User: A tryptophan sits on a helix beside a loop bearing leucines and a valine. That is the site on this target, an RNA polymerase sigma-70 region 2 domain-containing protein from unclassified Gemmatimonadota.

Target sequence: MRTSEPCDTAGNPEVPDASLVARIATKRDRQALDLLYRRHGGALYDVALGIVPDPVEARRSVAWVFRQAWRTPALFGSTLVPVSAWLVELTRTDACARARNHRSNGNGQIRQAETSRDGVAQRRRAEP

Starting minibinder: NLEKKISVKRRPFEEEIYKILKKAIKKGGSEKTSIKARKEVKKIEKEYRKQIKKIIREWRKKNQ

Predicted structure:
């Protein structure tokens, strides 16, 4: 059985991001996607959290970005726009949209007022 | 200087590429949409290379 390379080596930092994207595009290489995530995910999470200060939504934003990298690798990076810069731009865009939706709905944030509404909804769901 | 001229020239091309790629993602990123977006990006990159080549050529003549 193949023992996977230790992911602790930061996913082989000598491989350019653009090469990882190309492997996703041509070979549907899940390992390349995983390496991109391990390399960039923490920084993208910090970006998202600074825009939508809700850990759950920040993680969802990062997950959404890497889903786009998997779904449409052809849209990731160009000669002028490095993959890392594009990942940040997408994360900012998505996190901003999530932050706006939280305020509009008044339903997605874990805060004192929203906790009261969530409590009512939970009683309706769970008990008498 | 040369680095500054290149940086200033580069910025609007990068911004246009961001617009194109974000629009394609927003439309769902279908294969057809992605191909169209990549063609537009390639045209922008080609124009960028043309402009940078011109800037470097003019800088070299000025600094002979």
């Amino acid at each position: 059985m193949r023992t996977s390379e230790p992911c602790d080596t930061a996913g082989n930092p000598e491989v350019p991001d653009a090469s990882l994207v190309a492997r996703i595009a041509t070979k549907r290489d899940r390992q390349a996607l995983d390496l991109l995530y391990r390399r960039h995910g923490g920084a993208l999470y910090d970006v998202a959290l600074g825009i939508v200060p809700d850990p759950v939504e920040a993680r969802r934003s990062v997950a959404w970005v890497f889903r786009q990298a998997w779904r449409t690798p052809a849209l990731f990076g160009s000669t002028l726009v490095p993959v890392s810069a594009w990942l940040v731009e997408l994360t900012r865009t998505d996190a901003c949209a999530r932050a706006r939706n939280h305020r509009s709905n008044g339903n997605g944030q874990i805060r004192q007022a929203e906790t009261s509404r969530d409590g009512v909804a939970q009683r309706r769901r769970a008990e008498p | 200087n040369l680095e500054k001229k290149i940086s200033v020239k580069r910025r609007p091309f990068e911004e246009e590429i961001y617009k194109i790629l974000k629009k394609a993602i927003k439309k769902g990123g279908s294969e057809k949409t992605s191909i169209k977006a990549r063609k537009e990006v390639k045209k922008i990159e080609k124009e960028y290379r043309k402009q940078i080549k011109k800037i470097i050529r003019e800088w070299r003549k000025k600094n002979q």

How do they meet?

Reply: All structures and changes in binding here come from computational prediction, not laboratory measurement. The tryptophan is the target's Trp86, with Glu89 and Thr93 further along its helix, and the loop includes Ala74 through Val81. The binder's first helix lies across both, while its second follows the loop. Residues we discuss from Trp64 upward belong to the target, and lower numbers to the binder. Each design is built from, and compared with, the working design, the best so far.

User: What does L21M/A24K/A37L do to the starting design?

Reply: It makes a much poorer predicted binder, with no reliable placement on the target. Originally, the binder's Leu21 nestles against the target's Leu75 and Trp86, Ala24 rests on Leu75, and Ala37 grazes it. Longer side chains may crowd that leucine, though the three effects can't be separated.

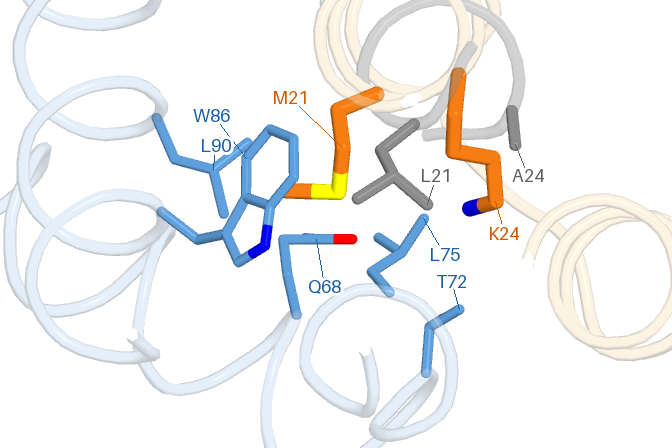
L21M and A24K near Leu75 and Trp86, with old side chains gray, new ones orange and target residues blue. Here and below, any dashes link polar atoms that lie close in one sampled model; the discussion ignores those that don't recur across predictions.

User: And L21H alone?

Reply: Predicted affinity decreases sharply, and again the model cannot place the binder with confidence. A rigid, polar histidine ring probably fits badly into the nonpolar space that leucine fills between the target's Leu75 and Trp86.

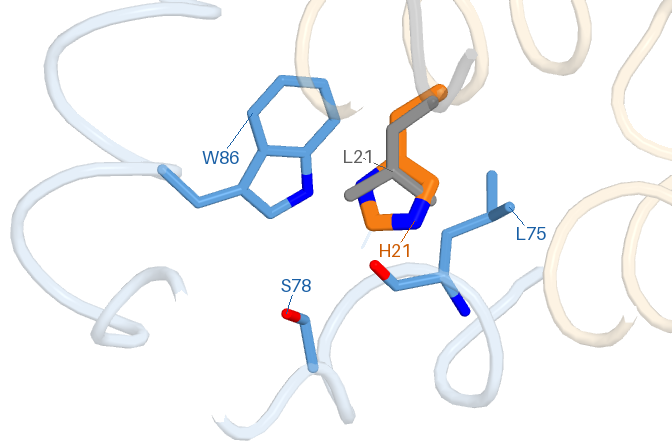
L21H with the target's Leu75, Ser78 and Trp86.

User: What about Y18L, one turn earlier on that helix?

Reply: It scores below the starting design. Tyrosine spans the target's Val81, Trp86 and Glu89, whereas leucine misses Glu89, suggesting that reach matters here. The binder's Ile25 gains contact with Trp86, but Lys22 leaves Thr93 and Arg38 loses its hydrogen bond to the Ala74 backbone.

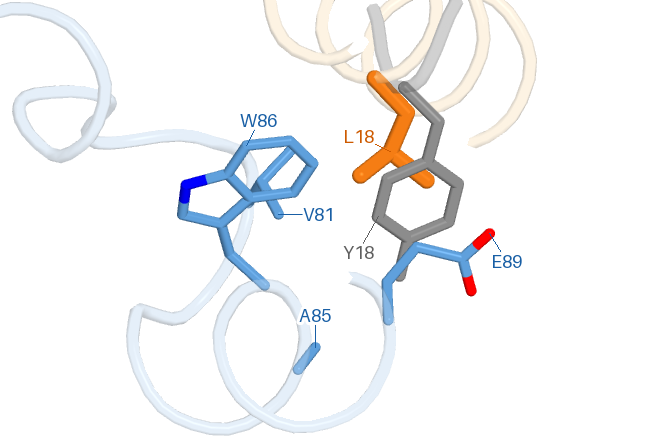
Y18L with the target's Val81, Trp86 and Glu89.

User: How does R10E/S34N/R38E fare?

Reply: It is computed to be very unfavorable, leaving the binding position uncertain. In the starting design, Arg10 hydrogen-bonds to the target's backbone at Leu80, and Arg38 does so at Ala74 and Gly77. Glutamate cannot donate such bonds, which may contribute. The third substitution alters a residue lying against Leu75.

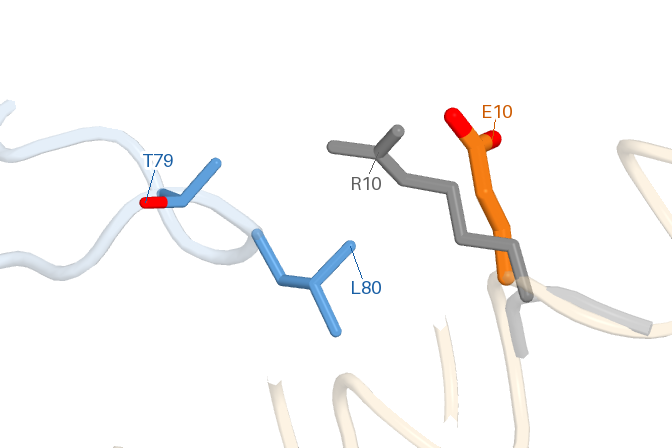
R10E laid onto the earlier design's pose, beside Thr79 and Leu80.

User: Suppose the substitutions are F13H/K22Q/E45D.

Reply: That design scores far below the working design and has no dependable pose. The binder's Phe13 only brushes Leu80, but Lys22 forms a salt bridge with the target's Glu89, and Glu45 hydrogen-bonds to Ser78 and the Thr79 backbone. Glutamine removes the charge, and aspartate may be too short for the loop. Neither effect is isolated.

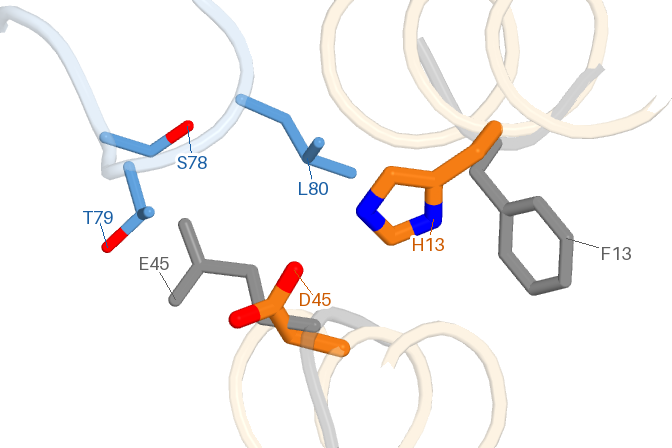
E45D and F13H laid onto the earlier design's pose, near Ser78, Thr79 and Leu80.

User: What happens with R10L/L21Q/I35R?

Reply: It is expected to be a weaker binder. Leu10 still touches the target's Leu80 but gives up the hydrogen bond, and position 35 stays off the interface. Gln21 keeps Trp86 and hydrogen-bonds to the Leu75 and Gly77 backbone, perhaps because it is more flexible than histidine. However, positions 21, 25 and 34 all stop packing against Leu75, a loss that may outweigh those bonds.

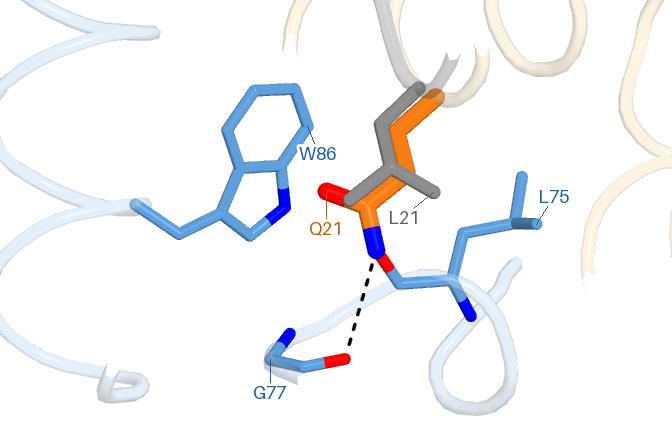
L21Q with the target's Leu75, Gly77 and Trp86.

User: And G29Q/R38L/E45I?

Reply: Predicted affinity decreases greatly, and no trustworthy pose emerges. Leucine and isoleucine cannot make the side-chain hydrogen bonds that Arg38 and Glu45 offer the target's loop. Replacing Gly29, which skims Thr72 and Leu75, could also strain the turn between the binder's helices.

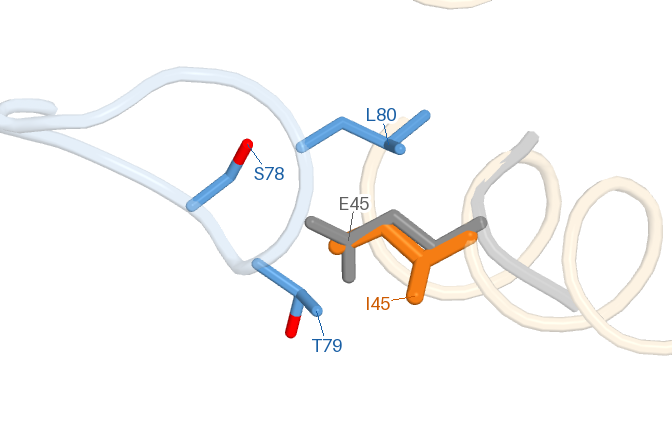
E45I laid onto the earlier design's pose, beside Ser78, Thr79 and Leu80.

User: How does Y18M/K22G/K27E compare?

Reply: It is a better predicted binder and becomes the working design. Flexible Met18 reaches the target's Val81, Trp86 and Glu89, as tyrosine does. Gly22 makes only glancing contact with Trp86, so the salt bridge to Glu89 appears dispensable. Position 27 stays clear of the target. These contacts don't explain the gain or show which substitution supplies it.

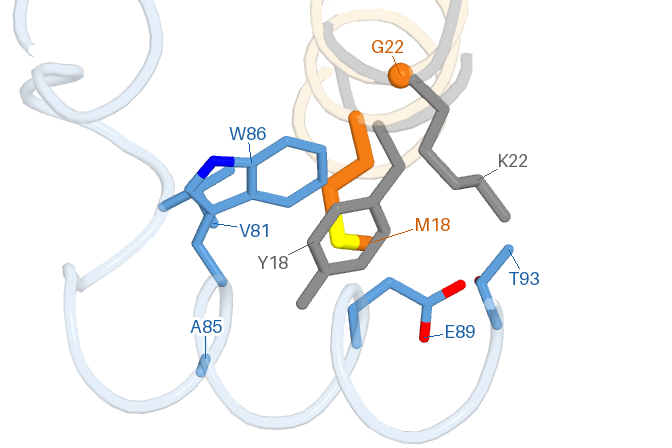
Y18M and K22G with Val81, Trp86, Glu89 and Thr93.

User: From there, what does E14L/G22V/I25N do?

Reply: The result is a far poorer predicted binder that the model cannot position reliably. In the working design, Ile25 sits among the target's Trp64, Leu75, Trp86 and Leu90, a greasy setting that should suit asparagine badly. That is only one candidate, since Leu14 changes a residue against Leu80 and Val81, and Val22 adds a branched side chain near Trp86.

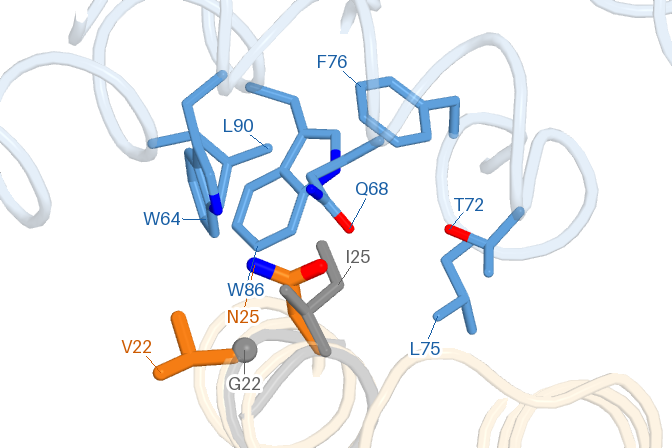
I25N and G22V laid onto the earlier design's pose, near Trp64, Leu75, Trp86 and Leu90.

User: What about E14Q/G22L/S34V?

Reply: Predicted affinity increases, and all three carry into the working design. Gln14 stays against the target's Leu80 and Val81 and adds a hydrogen bond to the Leu80 backbone, while Arg10 loses its own. Leu22 covers Trp86 and Thr93, and Val34 offers Leu75 a nonpolar neighbor, though Arg38 eases away from Ala74. Each substitution could plausibly help.

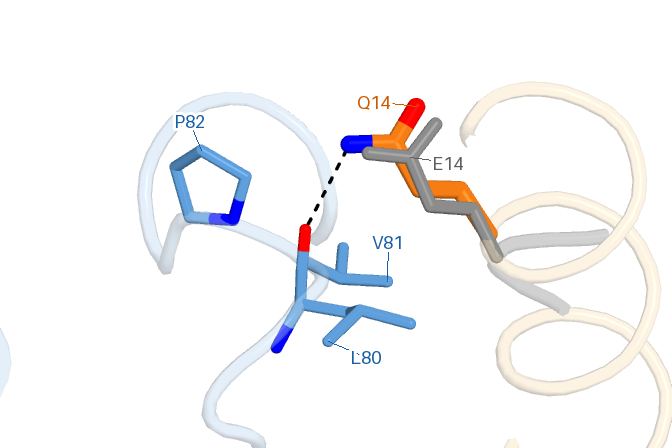
E14Q with the target's Leu80, Val81 and Pro82.

User: How is A24L/K26R/G28D predicted to behave?

Reply: It scores well below the working design. Leu24 still meets the target's Leu75, but Arg26 loses a faint contact with Thr93, and Asp28 lacks glycine's backbone hydrogen bond to Arg71. Ile25 also leaves Gln68, while Leu22 gains Glu89 and Arg38 regains Ala74. Crowding at position 24 or a distorted turn might be responsible, but these modest shifts hardly explain so large a drop.

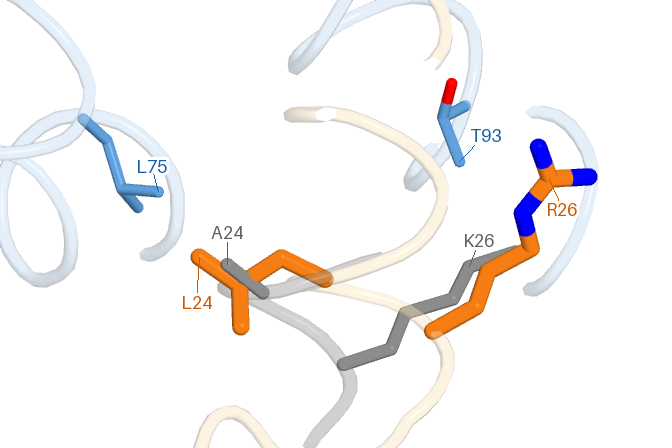
K26R and A24L with the target's Leu75 and Thr93.

User: And Q14F/M18K/L22G?

Reply: Binding is expected to be much weaker. Lys18 keeps methionine's partners and adds a salt bridge to the target's Glu89, yet it brings charge close to Val81 and Trp86. Phe14 cannot make glutamine's hydrogen bond to Leu80, and Gly22 gives up most of leucine's packing. The new salt bridge evidently does not rescue this combination.

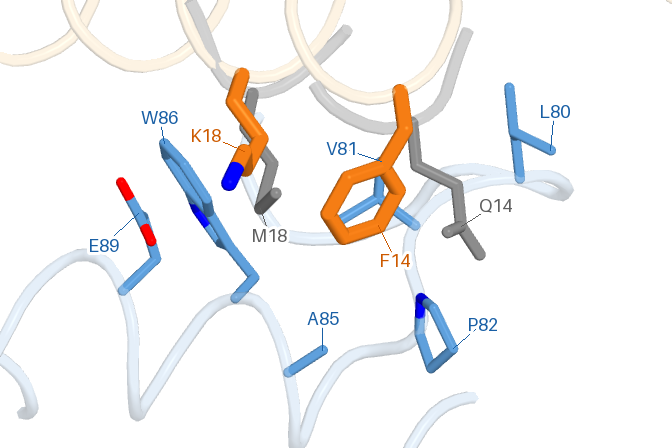
M18K and Q14F with Leu80, Val81, Trp86 and Glu89.

User: What does Q14L do by itself?

Reply: It is computed to be unfavorable. Leucine lies against the target's Leu80 and Val81 just as glutamine does, and Met18 picks up Ala85, but the hydrogen bond to the Leu80 backbone disappears. This suggests that the amide is worth more here than extra hydrophobicity.

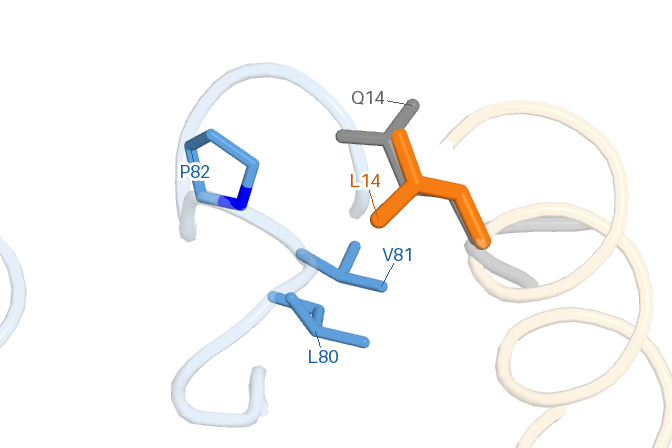
Q14L with the target's Leu80, Val81 and Pro82.

User: What about E16L?

Reply: Predicted affinity is essentially unchanged. Neither side chain makes lasting contact with the target, which probably explains the indifference. The working design keeps Glu16.

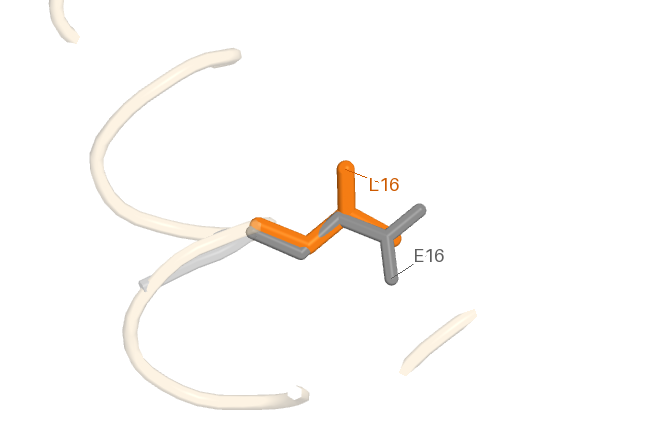
E16L, with no target residue close enough to be drawn.

User: And R38N, on the second helix?

Reply: This scores above the working design and replaces it. Arg38 by now only grazes the target's Ala74, whereas asparagine hydrogen-bonds to that residue's backbone. A short amide seems better placed for this bond than a long, mobile arginine.

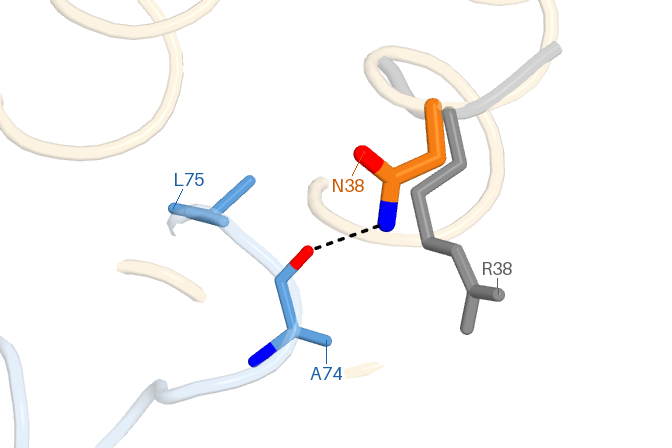
R38N with the target's Ala74 and Leu75.

User: What follows from R10W/K26H/G29N?

Reply: A large decrease in predicted affinity. Yet Trp10 hydrogen-bonds to the target's Leu80 backbone, Asn29 bonds to Gln68 and Thr72, and His26 keeps a light touch on Thr93. Val34 and Glu45 also gain contacts, with Thr72 and Leu80 respectively. The contacts don't account for the result, although losing glycine from the binder's turn might carry a cost.

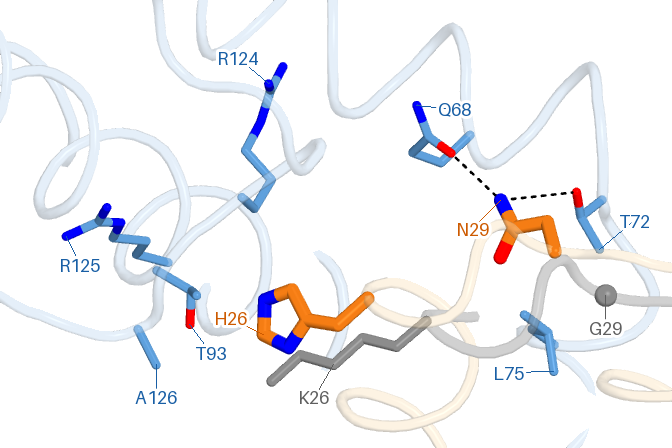
G29N and K26H with Gln68, Thr72, Leu75 and Thr93.

User: How does I25F fare?

Reply: It is a poorer predicted binder. Phenylalanine keeps the target's Gln68 and Leu75 and reaches Phe76, Trp86 and Leu90, but loses Trp64. Its ring may fit this hollow less comfortably than isoleucine, despite touching more of it.

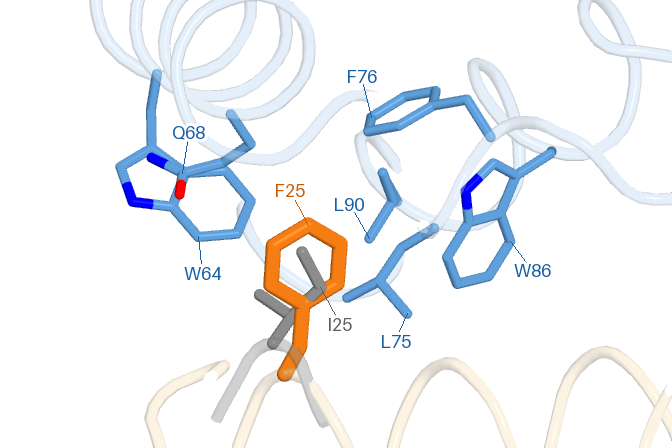
I25F with Trp64, Gln68, Leu75, Phe76, Trp86 and Leu90.

User: What about Y48F?

Reply: It scores about level with the working design, which retains Tyr48. Either ring rests against the target's Leu80, so the hydroxyl appears to contribute little.

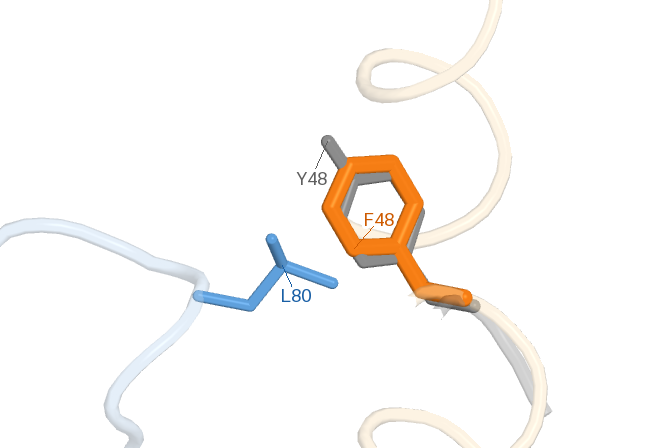
Y48F with the target's Leu80.

User: And M18F?

Reply: Predicted affinity decreases. Phenylalanine contacts the target's Trp86 and Glu89 but misses Val81, and the binder's Glu45 loses a hydrogen bond to Thr79. Leucine at this position misses the other end, Glu89, so spanning the whole patch may be what counts.

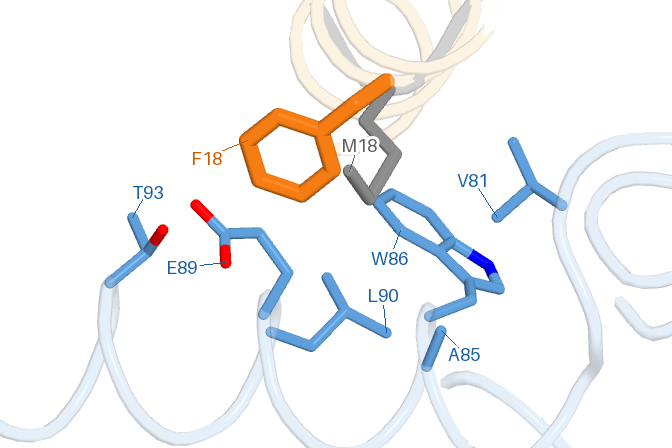
M18F with the target's Val81, Trp86 and Glu89.

User: Which design is best overall?

Reply: The one completed by R38N. It carries E14Q/Y18M/K22L/K27E/S34V/R38N relative to the start, is expected to be a much stronger binder, and has a confidently modelled interface.

Final sequence: NLEKKISVKRRPFQEEIMKILLKAIKEGGSEKTVIKANKEVKKIEKEYRKQIKKIIREWRKKNQ

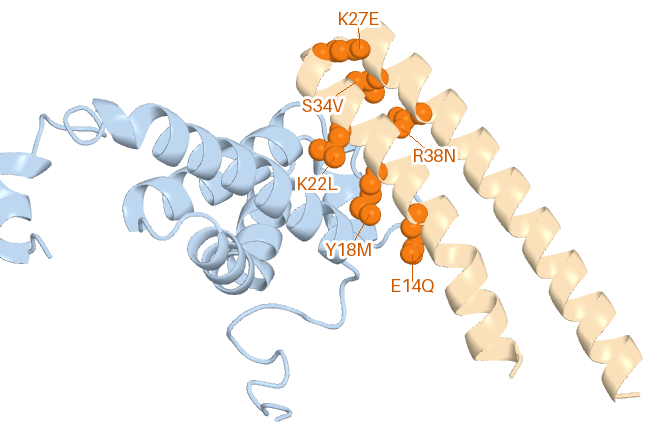
The whole final complex, with the target pale blue, the binder pale orange and side chains that differ from the start as orange spheres.

User: So what does this target want from a binder?

Reply: The predictions favor a closely fitted aliphatic surface against the target's Leu75 and Trp86. The binder's Leu21 bridges them, Ile25 extends toward Trp64 and Gln68, and Met18 stretches from Val81 across Trp86 to Glu89. Leu22, Ala24 and Val34 complete that surface, though their individual contributions are untested. Ile17 and an aromatic ring at position 48 sit against Leu80.

Along the target's loop, the predictions favor polar side chains that reach its backbone: Gln14 for Leu80 and Asn38 for Ala74. Glu45 bonds to Ser78 and Thr79, although it is only ever replaced alongside other residues. A salt bridge to Glu89 appears unnecessary.

They disfavor histidine at 21, phenylalanine at 18 or 25, and leucine at 14 or 18. Designs that enlarge Ala24 or replace Gly28 or Gly29 also fare poorly, always with other substitutions present, so those residues are best kept small as a precaution. Extra contacts alone do not ensure a better predicted binder here.